# Designing a minibinder against a DUF481 domain-containing protein

The target, a DUF481 domain-containing protein from unclassified candidate division Zixibacteria: MSKLQAISLTLLLLWALSLQAGELDFQQITNEISVYQNLFDDGGDAGQTLQIVSINSVKILTWFNVEFTYDFNRDLARKGKDDYYYELGVVKPVWRKISLNYQRVDGTFLEKPFNQIGVRYSF

The starting minibinder, 65 residues long: MKRLYDIIVIRLRRLRSGSGILDIFFSPVYGDESEVDSVVRATYYSGRRNNELTVVFVIPRDEDQ

Backbone model:
Amino acid sequence: MSKLQAISLTLLLLWALSLQAGELDFQQITNEISVYQNLFDDGGDAGQTLQIVSINSVKILTWFNVEFTYDFNRDLARKGKDDYYYELGVVKPVWRKISLNYQRVDGTFLEKPFNQIGVRYSF
Amino acid sequence: MKRLYDIIVIRLRRLRSGSGILDIFFSPVYGDESEVDSVVRATYYSGRRNNELTVVFVIPRDEDQ
């Protein structure tokens, strides 16, 4: 099992666990598995794709939220080329409706991972 | 040719509860135009699936030389 497959399974298991646990405030946004038949403009067969999308926020007590976005794509018709994209972040409430946020971003079409820092306003 | 860029991302998202979130991210990136373009594409890619409005500014930083 590839490291990316293990990460995908882990995220799905954490999602399932959140349905049972009361100690973590798991705010599910999107969790989807899709299979596509791809077509060229002329209708020709362009293969099949498995896609997993997981976008969630987990509140850790009252300290901070961990937020992640994950989009995984595998070519099912041939030797799998795996494409992935993720954002893994932490959001720390600091004052009223303002939070500090940080996220790390990586993916197969990025030449290198990068980090982002910023602020969030909630309304 | 590599240079330093300041990438500013503004994301506006509506939660299922109806509440809103406005994120402003800052990301300095040293790289060529291909590297910066990949960052911009990645940033817009996730917005399509999350009911997010995404605006990205790419600002070349003045190199005092």

The site lay mostly on the target's β-strands. The binder's second strand paired, backbone to backbone, with target residues Ile117 through Phe123, while its first strand reached target Glu67 and Glu87. The binder's helix ran from the target's Phe109–Lys112 loop across Tyr85.

All structures and binding effects described here were predicted by computation, and none was measured. Each design was made from, and compared with, the best one so far, called the incumbent.

## Design 1

Histidine in place of Ser34, with glycine in place of Ala42, was predicted to be neutral. In the binder's helix, Ser34 had hydrogen-bonded to target Glu111, and Ala42 had rested against target Tyr85, Phe109 and Leu110. Their replacements only grazed those partners, suggesting that neither original contact was essential. The starting design remained the incumbent.

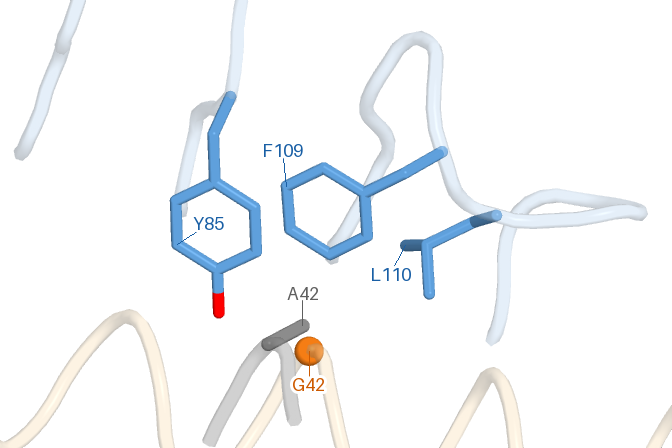
Glycine in place of binder Ala42 near target Tyr85, Phe109 and Leu110, with the old side chain in gray, the new residue in orange and the target's residues in blue. Throughout, dashed lines are the polar contacts of just the one model drawn; a bond that most other predictions lack is treated as absent in the text.

## Design 2

This design put histidine in place of Leu22, glutamine in place of Ile24 and asparagine in place of Tyr45, a set predicted to be strongly deleterious. Binder Leu22 and Ile24 had paired with the backbone of target Tyr121 and Val119, while binder Tyr45 had hydrogen-bonded to target Asp71 and leaned on Tyr85.

The variant could not be placed reliably on the target and was dropped. Polar side chains may have destabilized the pairing strand, but losing the helix's aromatic ring could also have mattered.

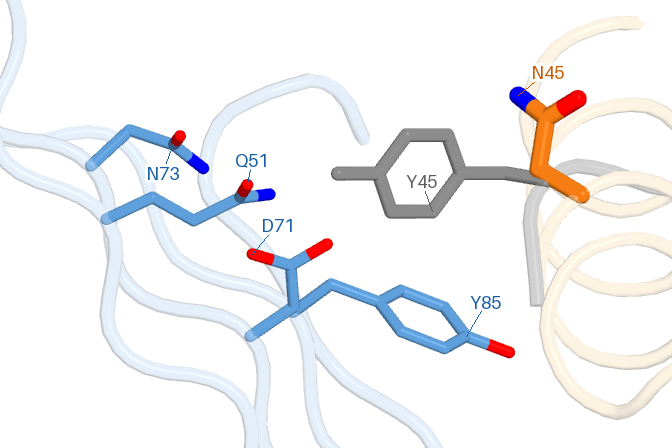
Asparagine in place of binder Tyr45, overlaid on the incumbent's pose, with target Gln51, Asp71, Asn73 and Tyr85.

## Design 3

Arginine in place of Leu12 and isoleucine in place of Ala42 were together predicted to be deleterious. On the binder's first strand, Leu12 had made hydrophobic contact with target Phe123, which the charged arginine hardly reached. In the helix, isoleucine held none of alanine's contacts with target Tyr85, Phe109 and Leu110, perhaps because a branched side chain fitted poorly there. Either substitution could have been responsible, and neither was kept.

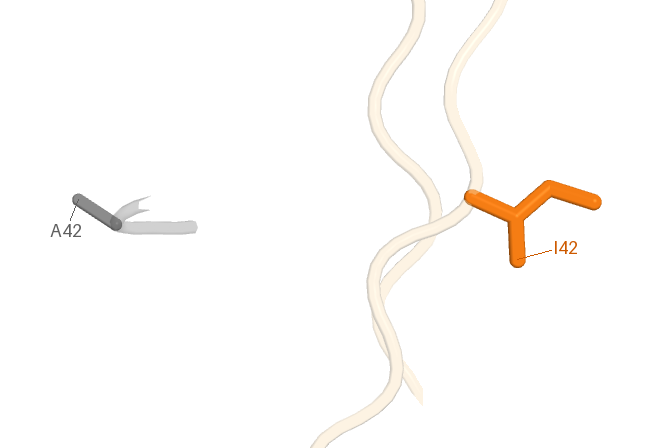
Isoleucine in place of binder Ala42, with the old binder overlaid on the new pose and no target residue near enough to draw.

## Design 4

With lysine in place of Gly20 and isoleucine in place of Val39, the predicted effect was beneficial. Binder Lys20 kept glycine's backbone hydrogen bond to target Phe123 and added packing against that residue. In the helix, binder Ile39 retained valine's contact with target Phe114 and also reached Leu110.

Both plausibly covered more hydrophobic surface, lysine with its aliphatic stem and isoleucine with its extra carbon, though their shares could not be separated. This design became the incumbent.

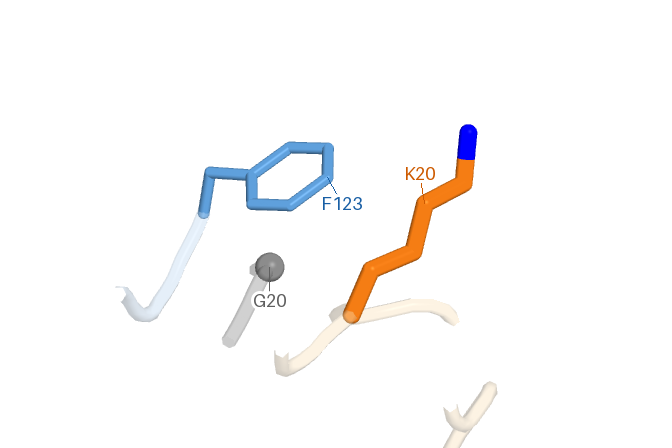
Lysine in place of binder Gly20, beside target Phe123.

## Design 5

Next came leucine in place of Phe26, alanine in place of Ser27 and arginine in place of Asn50, predicted to be neutral overall. Binder Leu26 preserved the backbone bond to target Ile117, and binder Ala27 touched target Gln116 as well as serine's partner, Phe114. Binder Asn50 had lacked a stable partner, whereas arginine hydrogen-bonded to target Thr69 and formed a salt bridge with Glu87.

Losses elsewhere, including the salt bridge from binder Glu35 to target Lys112, may have offset these gains. The incumbent stood.

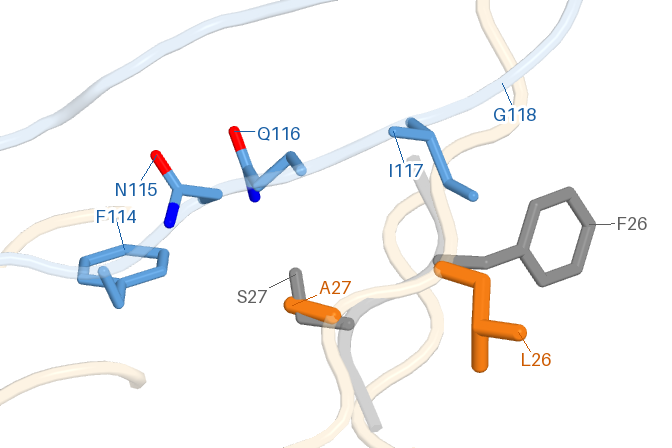
Alanine in place of binder Ser27 and leucine in place of Phe26, along target Phe114 through Gly118.

## Design 6

Glycine in place of Met1, alanine in place of Ser27 and arginine in place of Asn50 were predicted to be beneficial as a group. The binder's first residue made no lasting target contact in either form. Binder Ala27 again lay against target Phe114 and Gln116, while binder Arg50 this time paired with target Glu32.

Relative to Design 5, this one differed only in having Gly1 and keeping Phe26, and the contacts did not clearly explain why it fared better. All three substitutions were carried forward.

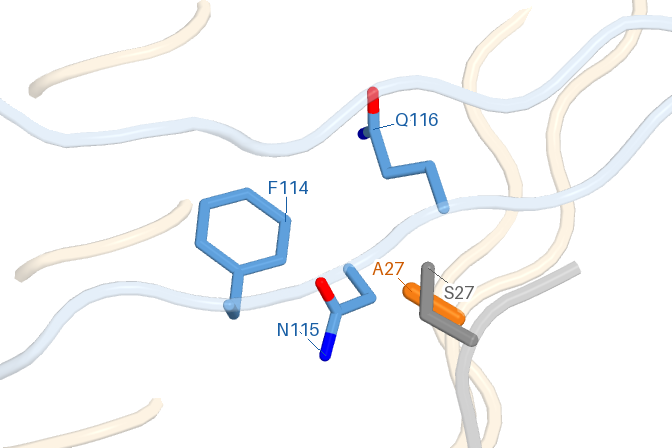
Alanine in place of binder Ser27, with target Phe114, Asn115 and Gln116.

## Design 7

The pairing of proline in place of Arg16 with aspartate in place of Glu35 was predicted to be strongly deleterious. In a binder loop, Arg16 had only brushed target Gln28 and Ile29, and proline settled against Ile29. In the helix, binder Asp35 lost glutamate's salt bridge to target Lys112 but stayed near the negative Glu111.

The shorter acid may thus have kept a repulsion while giving up an attraction, although the bridge from binder Arg13 to target Glu67 also disappeared. Design 6 remained the incumbent.

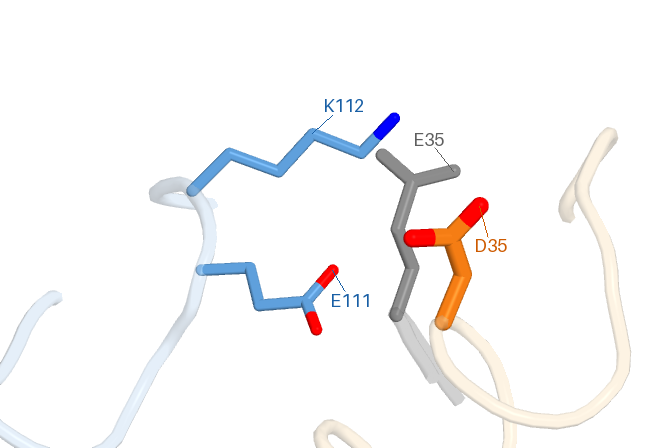
Aspartate in place of binder Glu35, near target Glu111 and Lys112.

## Design 8

Valine in place of Ile24, tyrosine in place of Phe25 and phenylalanine in place of Arg50 had a deleterious predicted effect. Binder Val24 maintained the backbone pairing with target Val119. Binder Tyr25 covered target Asn101, Gln103 and Gln116 as phenylalanine had, adding hydrogen bonds to the first two. Binder Phe50 traded the salt bridge with target Glu32 for packing against Val53, Ile55 and Thr69.

The new contacts apparently did not repay what was lost, which again included binder Arg13's bridge to target Glu67. The design was set aside.

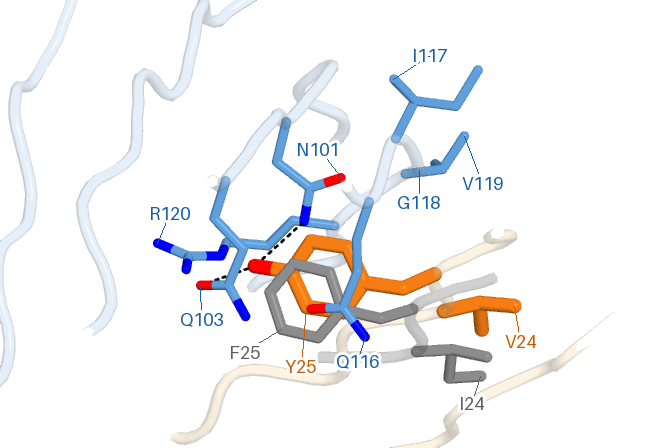
Tyrosine in place of binder Phe25 and valine in place of Ile24, with target Asn101, Gln103 and Gln116 through Arg120.

## Design 9

Glutamate in place of Lys20, alongside leucine in place of Phe26, was predicted to be deleterious. Both strand positions kept their contacts, with target Phe123 and Ile117 respectively, so nothing local explained the result. Farther away, binder Arg13 and Glu35 lost their salt bridges to target Glu67 and Lys112, possibly reflecting a small shift in the pose. The incumbent was unchanged.

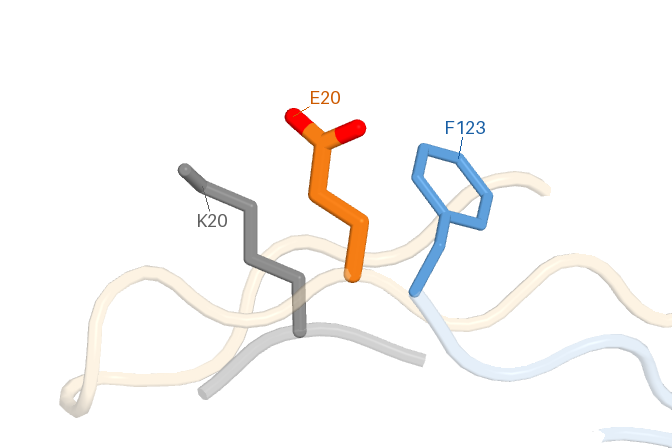
Glutamate in place of binder Lys20, beside target Phe123.

## Design 10

For glutamine in place of Phe25 and tryptophan in place of Ile39, the prediction was strongly deleterious. Binder Phe25 had spanned target Asn101, Gln103 and Gln116, but glutamine touched only Gln116. The bulky binder Trp39 kept target Phe114 while exchanging Leu110 for Gln116.

A flat ring can lie across side-chain amides more broadly than a flexible glutamine can, so its removal was a plausible cause, as was the altered helix packing. Neither substitution was retained.

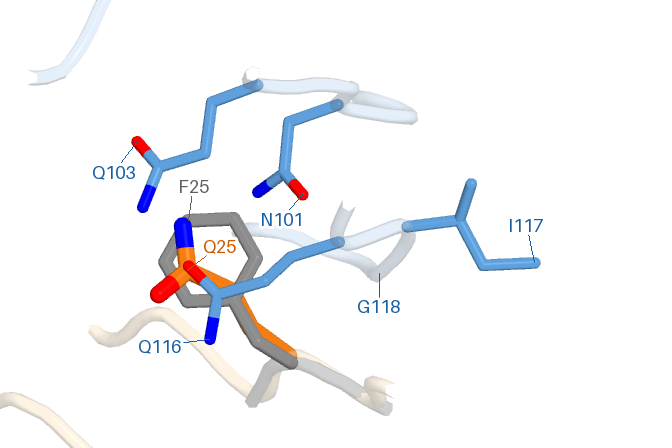
Glutamine in place of binder Phe25, facing target Asn101, Gln103 and Gln116 through Gly118.

## Design 11

Introducing glutamine in place of Ala27 and lysine in place of Ala42 was predicted to be deleterious. Binder Gln27 still touched target Phe114 and now hydrogen-bonded to Gln116. Binder Lys42 went well beyond alanine's contacts with target Tyr85 and Leu110, reaching Val105, Phe109 and Phe114, bonding to Gln116 and forming a salt bridge with Glu87.

Burying a charge among hydrophobic residues may have cost more than those contacts returned, and binder Ile39 also lost touch with target Leu110. Both alanines stayed.

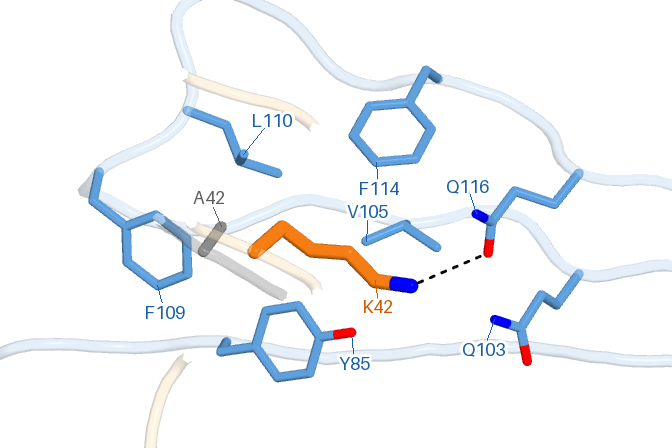
Lysine in place of binder Ala42, among target Tyr85, Val105, Phe109, Leu110, Phe114 and Gln116.

## Design 12

Tryptophan in place of Ser19 and asparagine in place of Phe25 were predicted to be severely deleterious. Binder Ser19 had made only glancing contact with target Phe123, whereas binder Phe25 had covered target Asn101, Gln103 and Gln116. No trustworthy pose emerged for the variant, which was discarded. The outcome fitted a need for the ring at position 25, though the added tryptophan could not be ruled out.

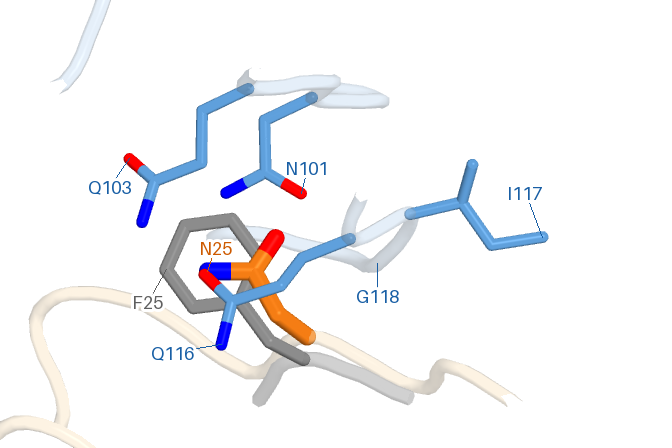
Asparagine in place of binder Phe25, superimposed on the incumbent's pose, with target Asn101, Gln103 and Gln116 through Gly118.

## Design 13

This design carried phenylalanine in place of Leu12, isoleucine in place of Phe25 and lysine in place of Glu35, a combination predicted to be strongly deleterious. Binder Phe12 touched target Phe123 just as leucine had. Binder Ile25 kept target Gln116 but lost Asn101 and Gln103, hinting that hydrophobicity alone could not replace the ring.

Binder Lys35 lay against target Glu111, but put a positive charge beside Lys112, glutamate's former salt-bridge partner. With several likely causes, none could be singled out, and the incumbent held.

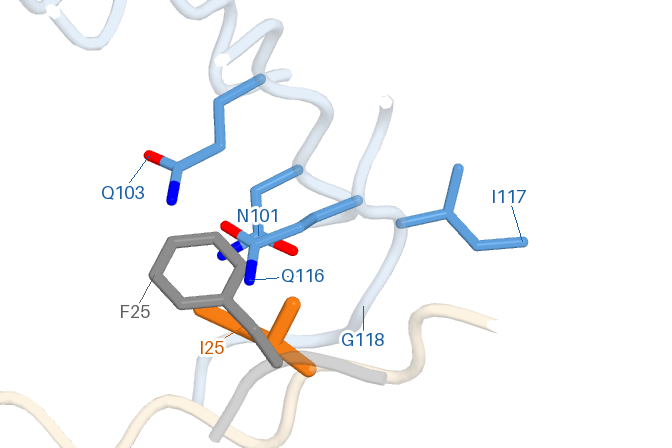
Isoleucine in place of binder Phe25, opposite target Asn101, Gln103 and Gln116 through Gly118.

## Design 14

Proline in place of Arg16, leucine in place of Phe26 and alanine in place of Ser46 were jointly predicted to be beneficial. Binder Pro16 rested on target Ile29, which arginine had scarcely touched, and binder Leu26 kept the backbone bond to target Ile117. Binder Ala46, like serine, sat against target Tyr85, where a methyl group may have suited the ring better.

Nearby, binder Arg49 gained a salt bridge to target Asp83, and binder Arg50 a hydrogen bond to target Thr69. This became the incumbent, with no single substitution isolated as the cause. Proline's presence here also made Asp35 the likelier problem in Design 7.

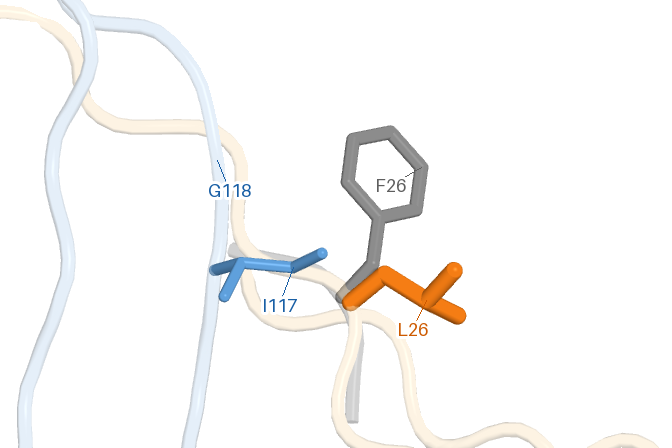
Leucine in place of binder Phe26, alongside target Ile117 and Gly118.

## Design 15

With aspartate in place of Ser17, glutamate in place of Tyr30 and isoleucine in place of Thr43, the change was predicted to be deleterious. Binder loop position 17 had no persistent partner before or after, and binder Glu30 preserved tyrosine's backbone bond to target Lys112. In the helix, binder Ile43 reached target Phe114, which threonine had not.

These contacts did not account for the decline, although binder Glu35 lost its bridge to target Lys112 and binder Arg50 left target Tyr85. The design was not adopted.

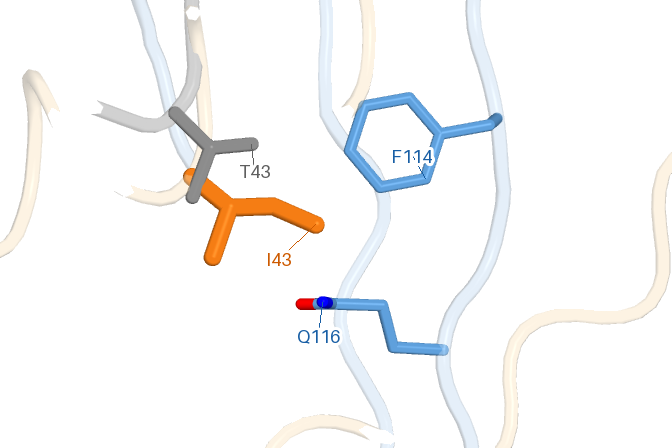
Isoleucine in place of binder Thr43, near target Phe114 and Gln116.

## Design 16

Alanine in place of Lys20, lysine in place of Ile24 and histidine in place of Arg49 were predicted to be deleterious. The two strand positions kept their contacts with target Phe123 and Val119. In the helix, binder Arg49 had lain across target Asp71 and Asn73 and formed a salt bridge with Asp83, while the shorter, mostly uncharged histidine only hydrogen-bonded to Asp71.

The lost charge pair may have mattered, as may replacing a strand-favoring isoleucine with lysine. The incumbent was retained.

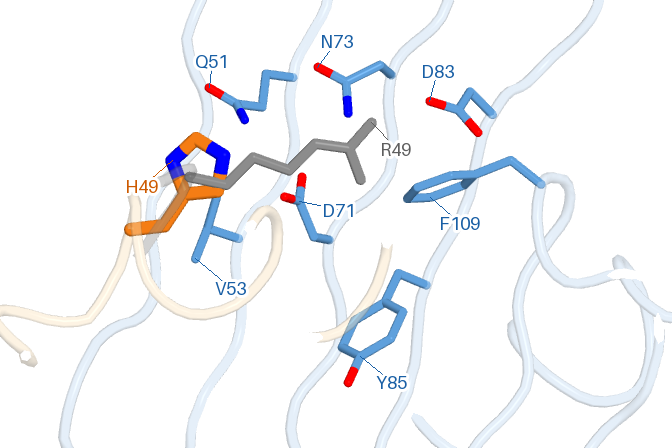
Histidine in place of binder Arg49, with target residues including Asp71, Asn73, Asp83 and Tyr85.

## The final design

Design 14 was the best overall, with a confidently modelled interface and far better predicted binding than the start. It carried Gly1, Pro16, Lys20, Leu26, Ala27, Ile39, Ala46 and Arg50.

Its sequence: GKRLYDIIVIRLRRLPSGSKILDIFLAPVYGDESEVDSIVRATYYAGRRRNELTVVFVIPRDEDQ

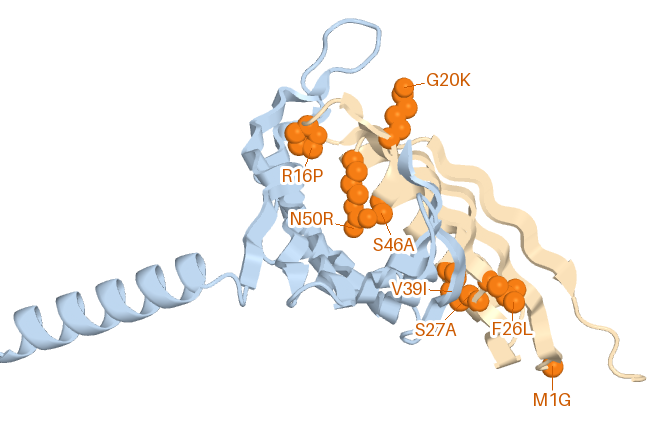
The whole final complex, with the target in pale blue, the binder in pale orange and the side chains that differ from the start as orange spheres.

## What this target wanted from a binder

Because substitutions always came in groups, these preferences were inferences. The predictions favored a binder strand whose positions 20, 22, 24 and 26 paired with the target's Ile117–Phe123 backbone, with lysine at 20 and hydrophobic residues at the others. Phenylalanine at binder position 25, over target Asn101, Gln103 and Gln116, gave the most consistent signal: every design with a nonaromatic residue there fared far worse.

The predictions also favored small residues at binder positions 27, 42 and 46, and isoleucine at 39 against target Leu110 and Phe114. The preferred binder charges were Glu35 reaching target Lys112, Arg13 meeting target Glu67, and Arg49 and Arg50 facing target Asp71, Asp83 and Glu87.

They disfavored designs with polar residues at binder positions 22 and 24, large ones at 42, tryptophan at 39, or a shortened or reversed charge at 35. Added contacts alone were a poor guide, since several designs gained them and were still predicted to bind less well.